Our target is a phytocyanin domain-containing protein from Vigna, or possibly one domain of it: MLVLCSDMAHATNYVVGGRDGWSTNASSWSGKVFKTGDKLLFVYDATKHNVVVVDQGGYNSCSAPAGSKTYQTGHDYIQLLKGLSYFISSFPGDCQAGTKFSCTAL

We start from this 80-residue minibinder: MTEAEVREALERIAKSSSPNVLLNRLYLRLKSGGQDHLIAFALRQMENDPDFREQFGDSMIDLFRFMLENDVQDPGAENQ

Backbone model:
């Protein structure tokens, strides 16, 4: 509800998956609409997950082409560009089990 | 939560296998409860207690600081 000058420089930051973080429940978070410049934080056990930026085809097939941008720190911070973004975990079976997320930044 | 409960939680989290996951849970619990002052308290404990600094390490303290400084949200809980 704050719409003063302090808000015009503020990007909103979100934890993907809320309290569960980046997990097999992450896909249930899909459908949220964000703003260009908003930032997503991925929090997870890096021995069980990673974060791979993919296109729609990779998202739907749970596959990451060679050269896909990959994060594995356990607390990755990704600023949204305008349009569609798709994220998966490339750990075996993980994306298929629900560790995937898609969103739109307007 | 109280300051004592927060400190007890930090002690438990520091010894866990996934401190980042549990710090996220603590942050969002305190945030949803309107207890931002306890988020700040927790960060000060992590930064100033030598045992917490060693156990958590810079990356976990930086994560918690980032969440506080950037007002990180759980969009599922917003406008409840």

The site spans the target's strand residues Asn13, Tyr14, Val15, Leu41, Val43, His75 and Tyr77, with Gly18 and Arg19 in a loop and Trp29, Lys32 and Phe34 to one side. The binder meets it with its second helix, its fifth helix and a C-terminal tail. Every structure and outcome here is computed, and none has been tested experimentally. We compare each candidate with the reference, the best design up to that point.

We begin with N24R+P75A. The binder's Asn24 hydrogen-bonds to the backbone of target Gly18 and Arg19 and touches Val43, while binder Pro75 rests against target Tyr14, Trp29 and Lys32. This candidate ranks far lower. The model cannot place it reliably, so we have no contacts to read, and this pair alone cannot tell us which replacement is responsible.

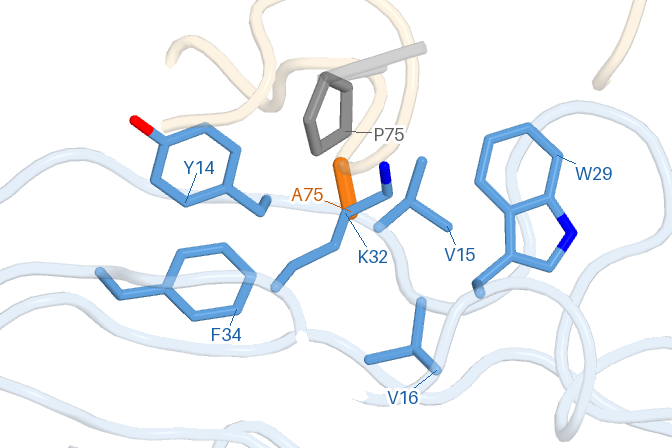
P75A near target Tyr14, Val15 and Trp29, with the old side chain gray, the new one orange and target residues blue. Dashes in these pictures mark polar contacts in a single prediction; some don't hold up in repeat predictions, and the text doesn't count them.

Now take P75A alone, removing the ring that lies against target Tyr14, Trp29 and Lys32. The modelled interaction gets stronger, and this becomes the reference. Ala75 makes a backbone hydrogen bond with target Val15, which binder Leu28 now touches too. Proline has no backbone NH to donate, so alanine probably lets the tail extend its pairing with the target strand. This also points to Arg24 as the trouble in the previous candidate.

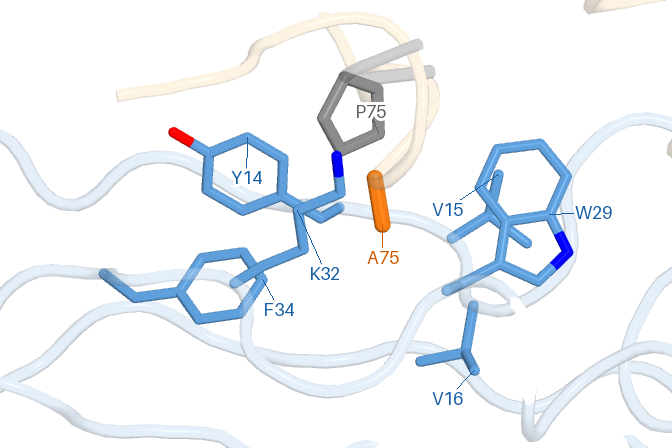
P75A alongside target Tyr14, Val15, Trp29 and Lys32.

A75Y puts an aromatic ring on the residue whose backbone pairs with target Val15. It is predicted to weaken binding greatly. Tyr75 touches target Tyr14, Lys32 and Phe34 and hydrogen-bonds to the Val33 backbone, but its bond to Val15 is gone, as is binder Val72's contact there. Accommodating the ring may pull the tail out of line.

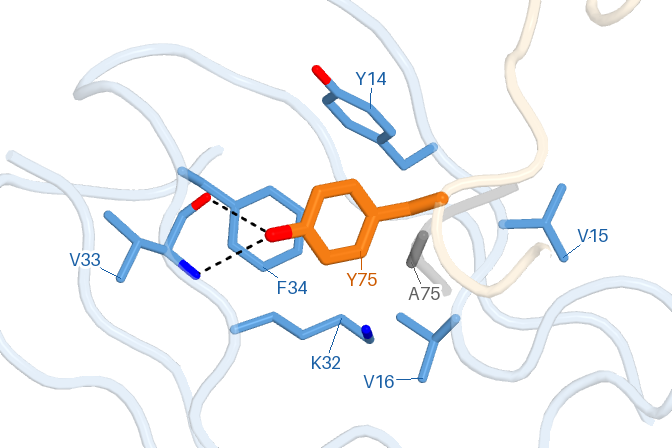
A75Y with target Tyr14, Val15, Lys32, Val33 and Phe34.

A75L tries an aliphatic side chain in place of the same Val15-bonded alanine. The candidate ranks lower. Leu75 nestles among target Tyr14, Trp29, Lys32, Phe34 and Phe101, yet it too loses the backbone bond. Extra hydrophobic contact apparently does not repay that loss.

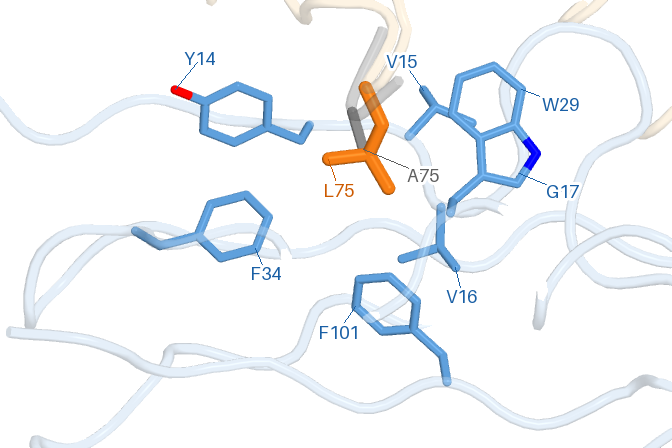
A75L among target Tyr14, Val15, Trp29, Phe34 and Phe101.

In the reference, binder Asn24 bonds to the target's Gly18 backbone and touches Val43, and binder Ser32 hydrogen-bonds to target Arg19. N24A+S32Q changes both, and is expected to hurt. Ala24 keeps only the Val43 contact, and Gln32 finds no lasting partner. Binder Arg25 gains a bond to the target's Arg19 backbone, but the two lost hydrogen bonds may matter more. We cannot divide the blame between them.

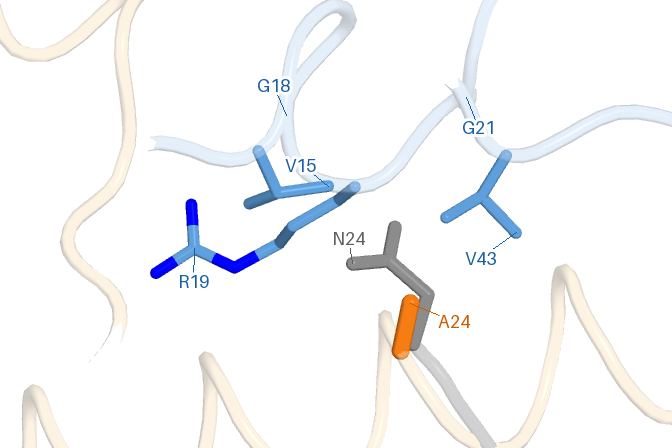
N24A beside target Gly18, Arg19 and Val43.

R25Q replaces a binder arginine that only grazes target Arg19 and Asp20. By the model, this candidate is less likely to bind. Gln25 lies against Arg19. Losing a positive charge near Asp20 could contribute, but the contacts do not really explain the result.

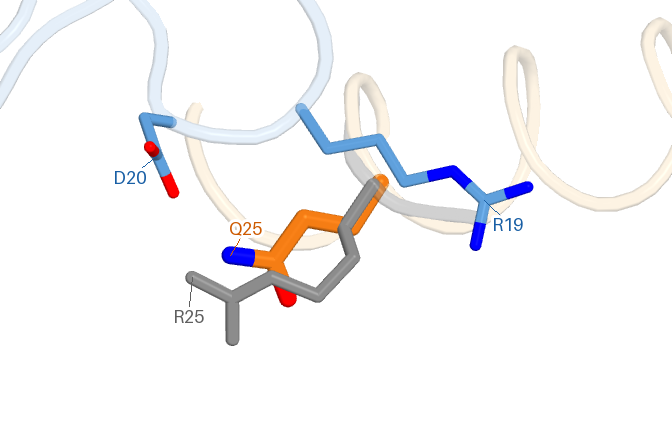
R25Q next to target Arg19 and Asp20.

With N24E, the binder amide that bonds to target Gly18 and touches Val43 becomes a longer, charged group. The modelled interaction gets much weaker. Glu24 touches target Val15 and Val43, without the hydrogen bond. A carboxylate cannot donate to a backbone carbonyl, and it is probably costly to bury between valines.

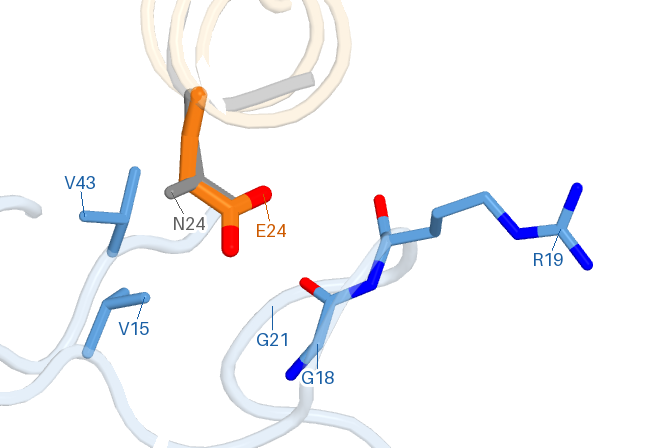
N24E with target Val15, Gly18, Arg19 and Val43.

N24Y+G76V changes that same Gly18-bonded asparagine, along with a tail glycine that brushes target Trp29 and Lys32. The pair ranks far lower. Tyr24 still bonds to Gly18 and touches Val15, Arg19 and Val43, and Val76 meets Trp29. However, binder Leu28 loses target Val15 and Gly18, and binder Ser32 loses its bond to Arg19. The tyrosine may be crowding its neighbors off the target, though the valine could also contribute.

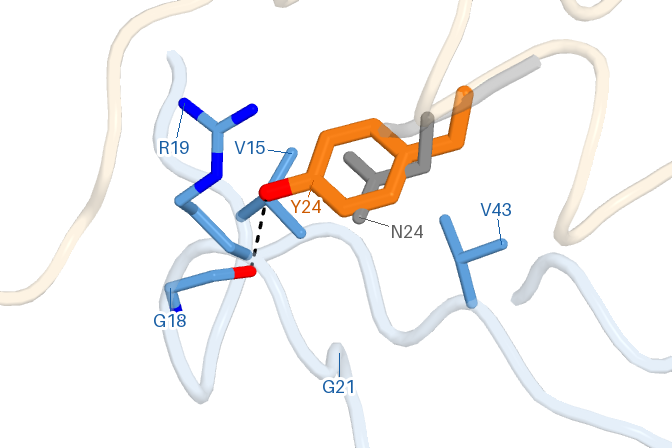
N24Y against target Val15, Gly18, Arg19 and Val43.

Next comes N20I+D74A. Binder Asn20 touches target Val43 and hydrogen-bonds to the backbone of Tyr44 and Gly74, while binder Asp74 leans on target Trp29. Together the replacements are predicted to weaken binding. Ile20 contacts target Val43, Tyr44 and His75 but cannot make those bonds, and Ala74 hardly reaches the surface. Losing the amide is a plausible cause, although the tail also gives up contact with target Val15.

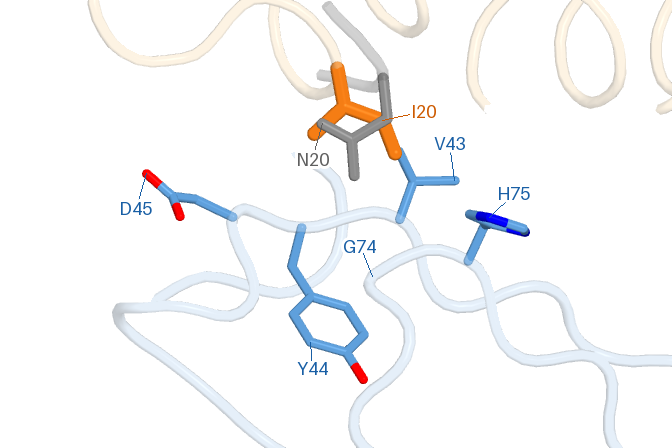
N20I near target Val43, Tyr44, Gly74 and His75.

N20H+A75P alters two binder residues that bond to the target backbone, Asn20 at Tyr44 and Gly74, and Ala75 at Val15. The model finds this candidate much less likely to bind. His20 merely touches Tyr44 and Gly74, and Pro75 settles among Tyr14, Val15, Trp29, Lys32 and Phe34. Neither keeps its hydrogen bonding. We already know that the model prefers alanine to proline here, and the histidine may add to the cost.

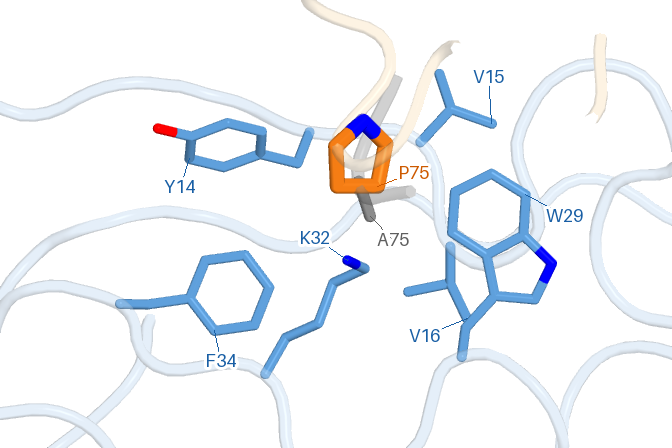
A75P with target Tyr14, Val15, Trp29, Lys32 and Phe34.

A75E offers a negative charge in place of the alanine paired with target Val15. This is expected to hurt badly. Glu75 forms a salt bridge with target Lys32 and touches Tyr14, but the Val15 bond disappears again, and binder Val72 slips off Tyr14. Even a matching charge seems a poor trade for backbone pairing.

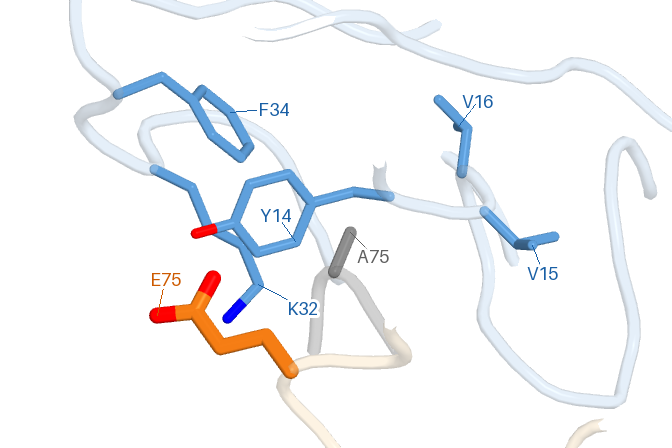
A75E alongside target Tyr14, Val15 and Lys32.

Consider S32E+E78A. Binder Ser32 hydrogen-bonds to target Arg19, and binder Glu78 uses its backbone to bond to target Lys32. The candidate ranks higher, and we carry both replacements forward in a new reference. Glu32 makes a salt bridge with Arg19, Ala78 tucks against target Tyr14 and Phe34, and binder Arg25 gains a salt bridge with target Asp20. Charge pairing and a small nonpolar group beside aromatic rings both make chemical sense, but neither replacement is tested alone.

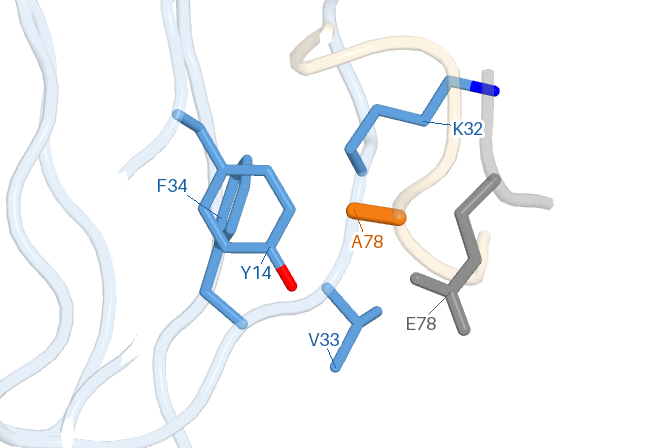
E78A beside target Tyr14, Lys32, Val33 and Phe34.

L28V+A78F shrinks the binder leucine covering target Val15, Gly18 and Arg19, and enlarges the alanine against target Tyr14 and Phe34. The modelled interaction is about the same, so the reference stays. Val28 keeps Gly18 and Arg19 but loses Val15, while Phe78 keeps Tyr14 and exchanges Phe34 for Lys32. Both replacements may be tolerated, or their effects may cancel.

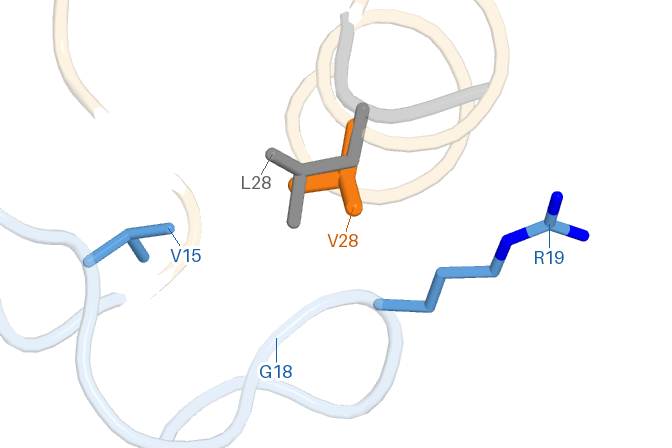
L28V facing target Val15, Gly18 and Arg19.

L28P puts proline into the binder's second helix, where leucine spans target Val15, Gly18 and Arg19. Predicted binding weakens sharply. Pro28 reaches only Arg19, and the bridge from binder Arg25 to target Asp20 is lost. Proline interrupts a helix's hydrogen bonding, so it probably disturbs neighboring residues as well as covering less surface.

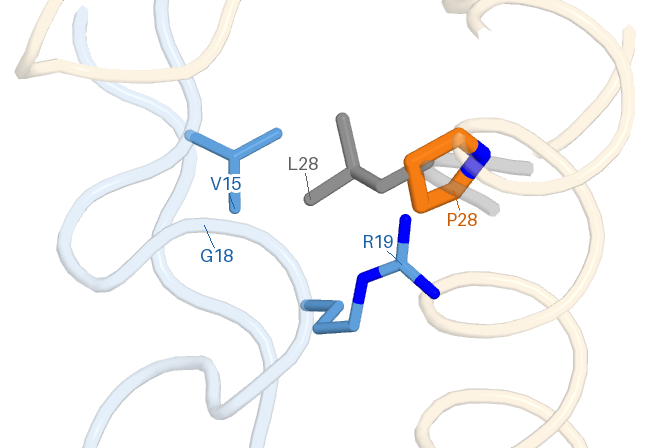
L28P with target Val15, Gly18 and Arg19.

In R25H+L28F, we replace the binder arginine that touches target Arg19 and bridges to Asp20, together with the leucine over Val15, Gly18 and Arg19. The pair is predicted to strengthen binding and becomes the reference. His25 keeps the Arg19 contact without the salt bridge, Phe28 covers the same residues as leucine, and binder Asn24 regains its bond to the target's Arg19 backbone. A flat ring may fit well over glycine, which leaves the backbone exposed, but the credit belongs to the pair.

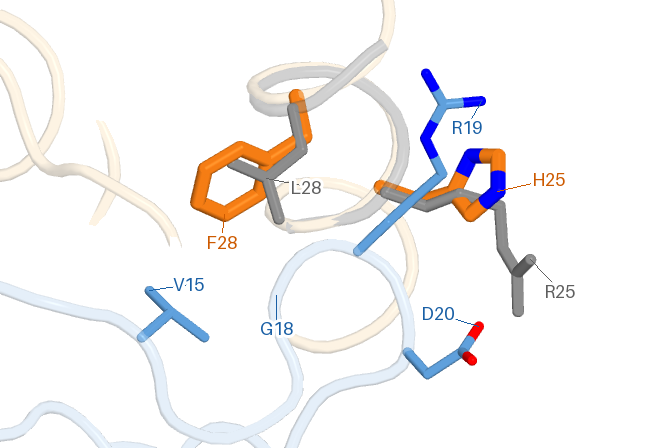
R25H+L28F near target Val15, Gly18, Arg19 and Asp20.

F28Y+L63V adds a hydroxyl to the binder ring over target Val15, Gly18 and Arg19, and shortens binder Leu63, which sits against target Leu41 and His75. The modelled interaction becomes far weaker. Both new residues keep the same partners, but binder Asn20 loses target Val43, and binder Val72 loses Asn13 and Tyr14. The binder may have shifted, though these contacts do not reveal which replacement is to blame.

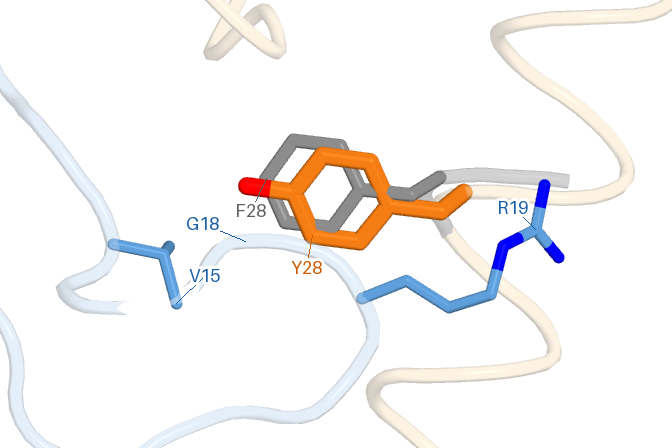
F28Y over target Val15, Gly18 and Arg19.

N20F exchanges the binder amide that touches target Val43 and bonds to Tyr44 and Gly74 for a phenyl ring. It is expected to hurt. Phe20 touches only target His75, and the hydrogen bonds are gone. This single replacement supports what the isoleucine and histidine candidates suggest, that this spot suits a compact group able to bond to the backbone.

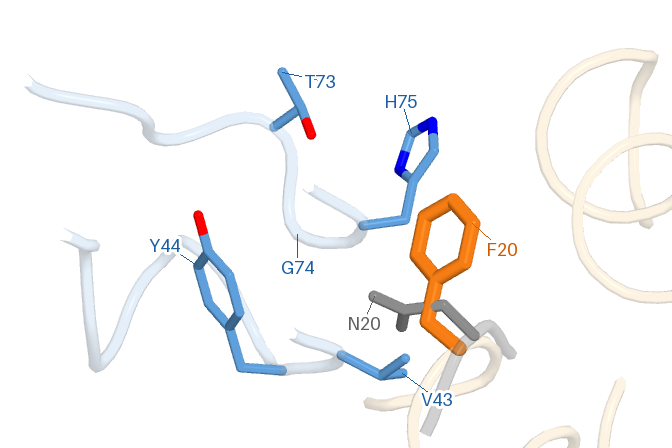
N20F among target Val43, Tyr44, Gly74 and His75.

F28S+F66L replaces two binder rings, Phe28 over target Val15, Gly18 and Arg19, and Phe66 against target Asn13 and Tyr77. The candidate ranks far lower, and the model finds no dependable way to seat it. Reducing nonpolar surface on both helices may be too much, but we have no contacts with which to check that.

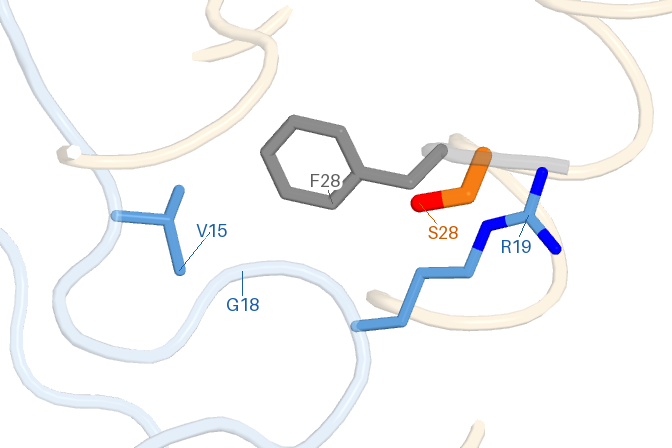
F28S beside target Val15, Gly18 and Arg19.

The best design overall therefore carries R25H+L28F+S32E+P75A+E78A. It ranks far above the start, and its predicted interface is confident: MTEAEVREALERIAKSSSPNVLLNHLYFRLKEGGQDHLIAFALRQMENDPDFREQFGDSMIDLFRFMLENDVQDAGAANQ

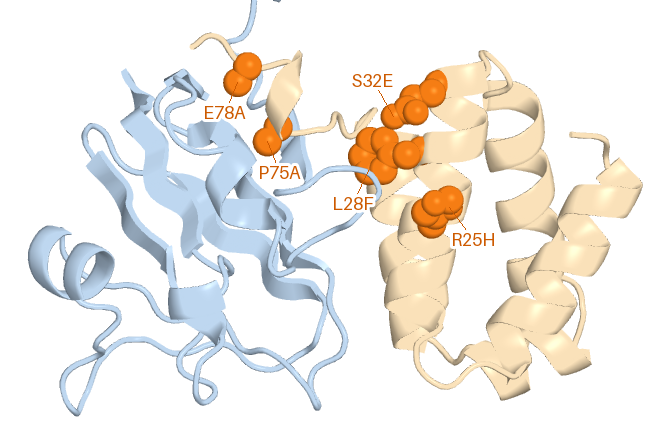
The final complex, with the target pale blue, the binder pale orange and the side chains that differ from the start as orange spheres.

So what does this target want? The predictions favor a tail that pairs with its backbone, with binder Gln73 bonding to target Asn13 and Val15, Ala75 to Val15, and Asn79 to Val33. Position 75 does best small and with a free backbone NH. Proline, leucine, tyrosine and glutamate all lack the Val15 bond and rank lower, whatever else they touch.

On the second helix, the predictions favor asparagine at binder positions 20 and 24, bonding to the target backbone on either side of Val43. Around target Arg19 they favor a hydrophobic residue at binder position 28, best as phenylalanine together with His25, and an acidic Glu32, supported only in combination with Ala78 against target Tyr14 and Phe34. Binder Leu63 and Phe66 cover target Leu41, His75 and Tyr77, and look worth keeping, although each is changed only as part of a pair.

What the model discourages is proline within the second helix, bulk or charge at binder positions 24 and 75, and giving up a hydrogen bond to the target backbone for more side-chain contact.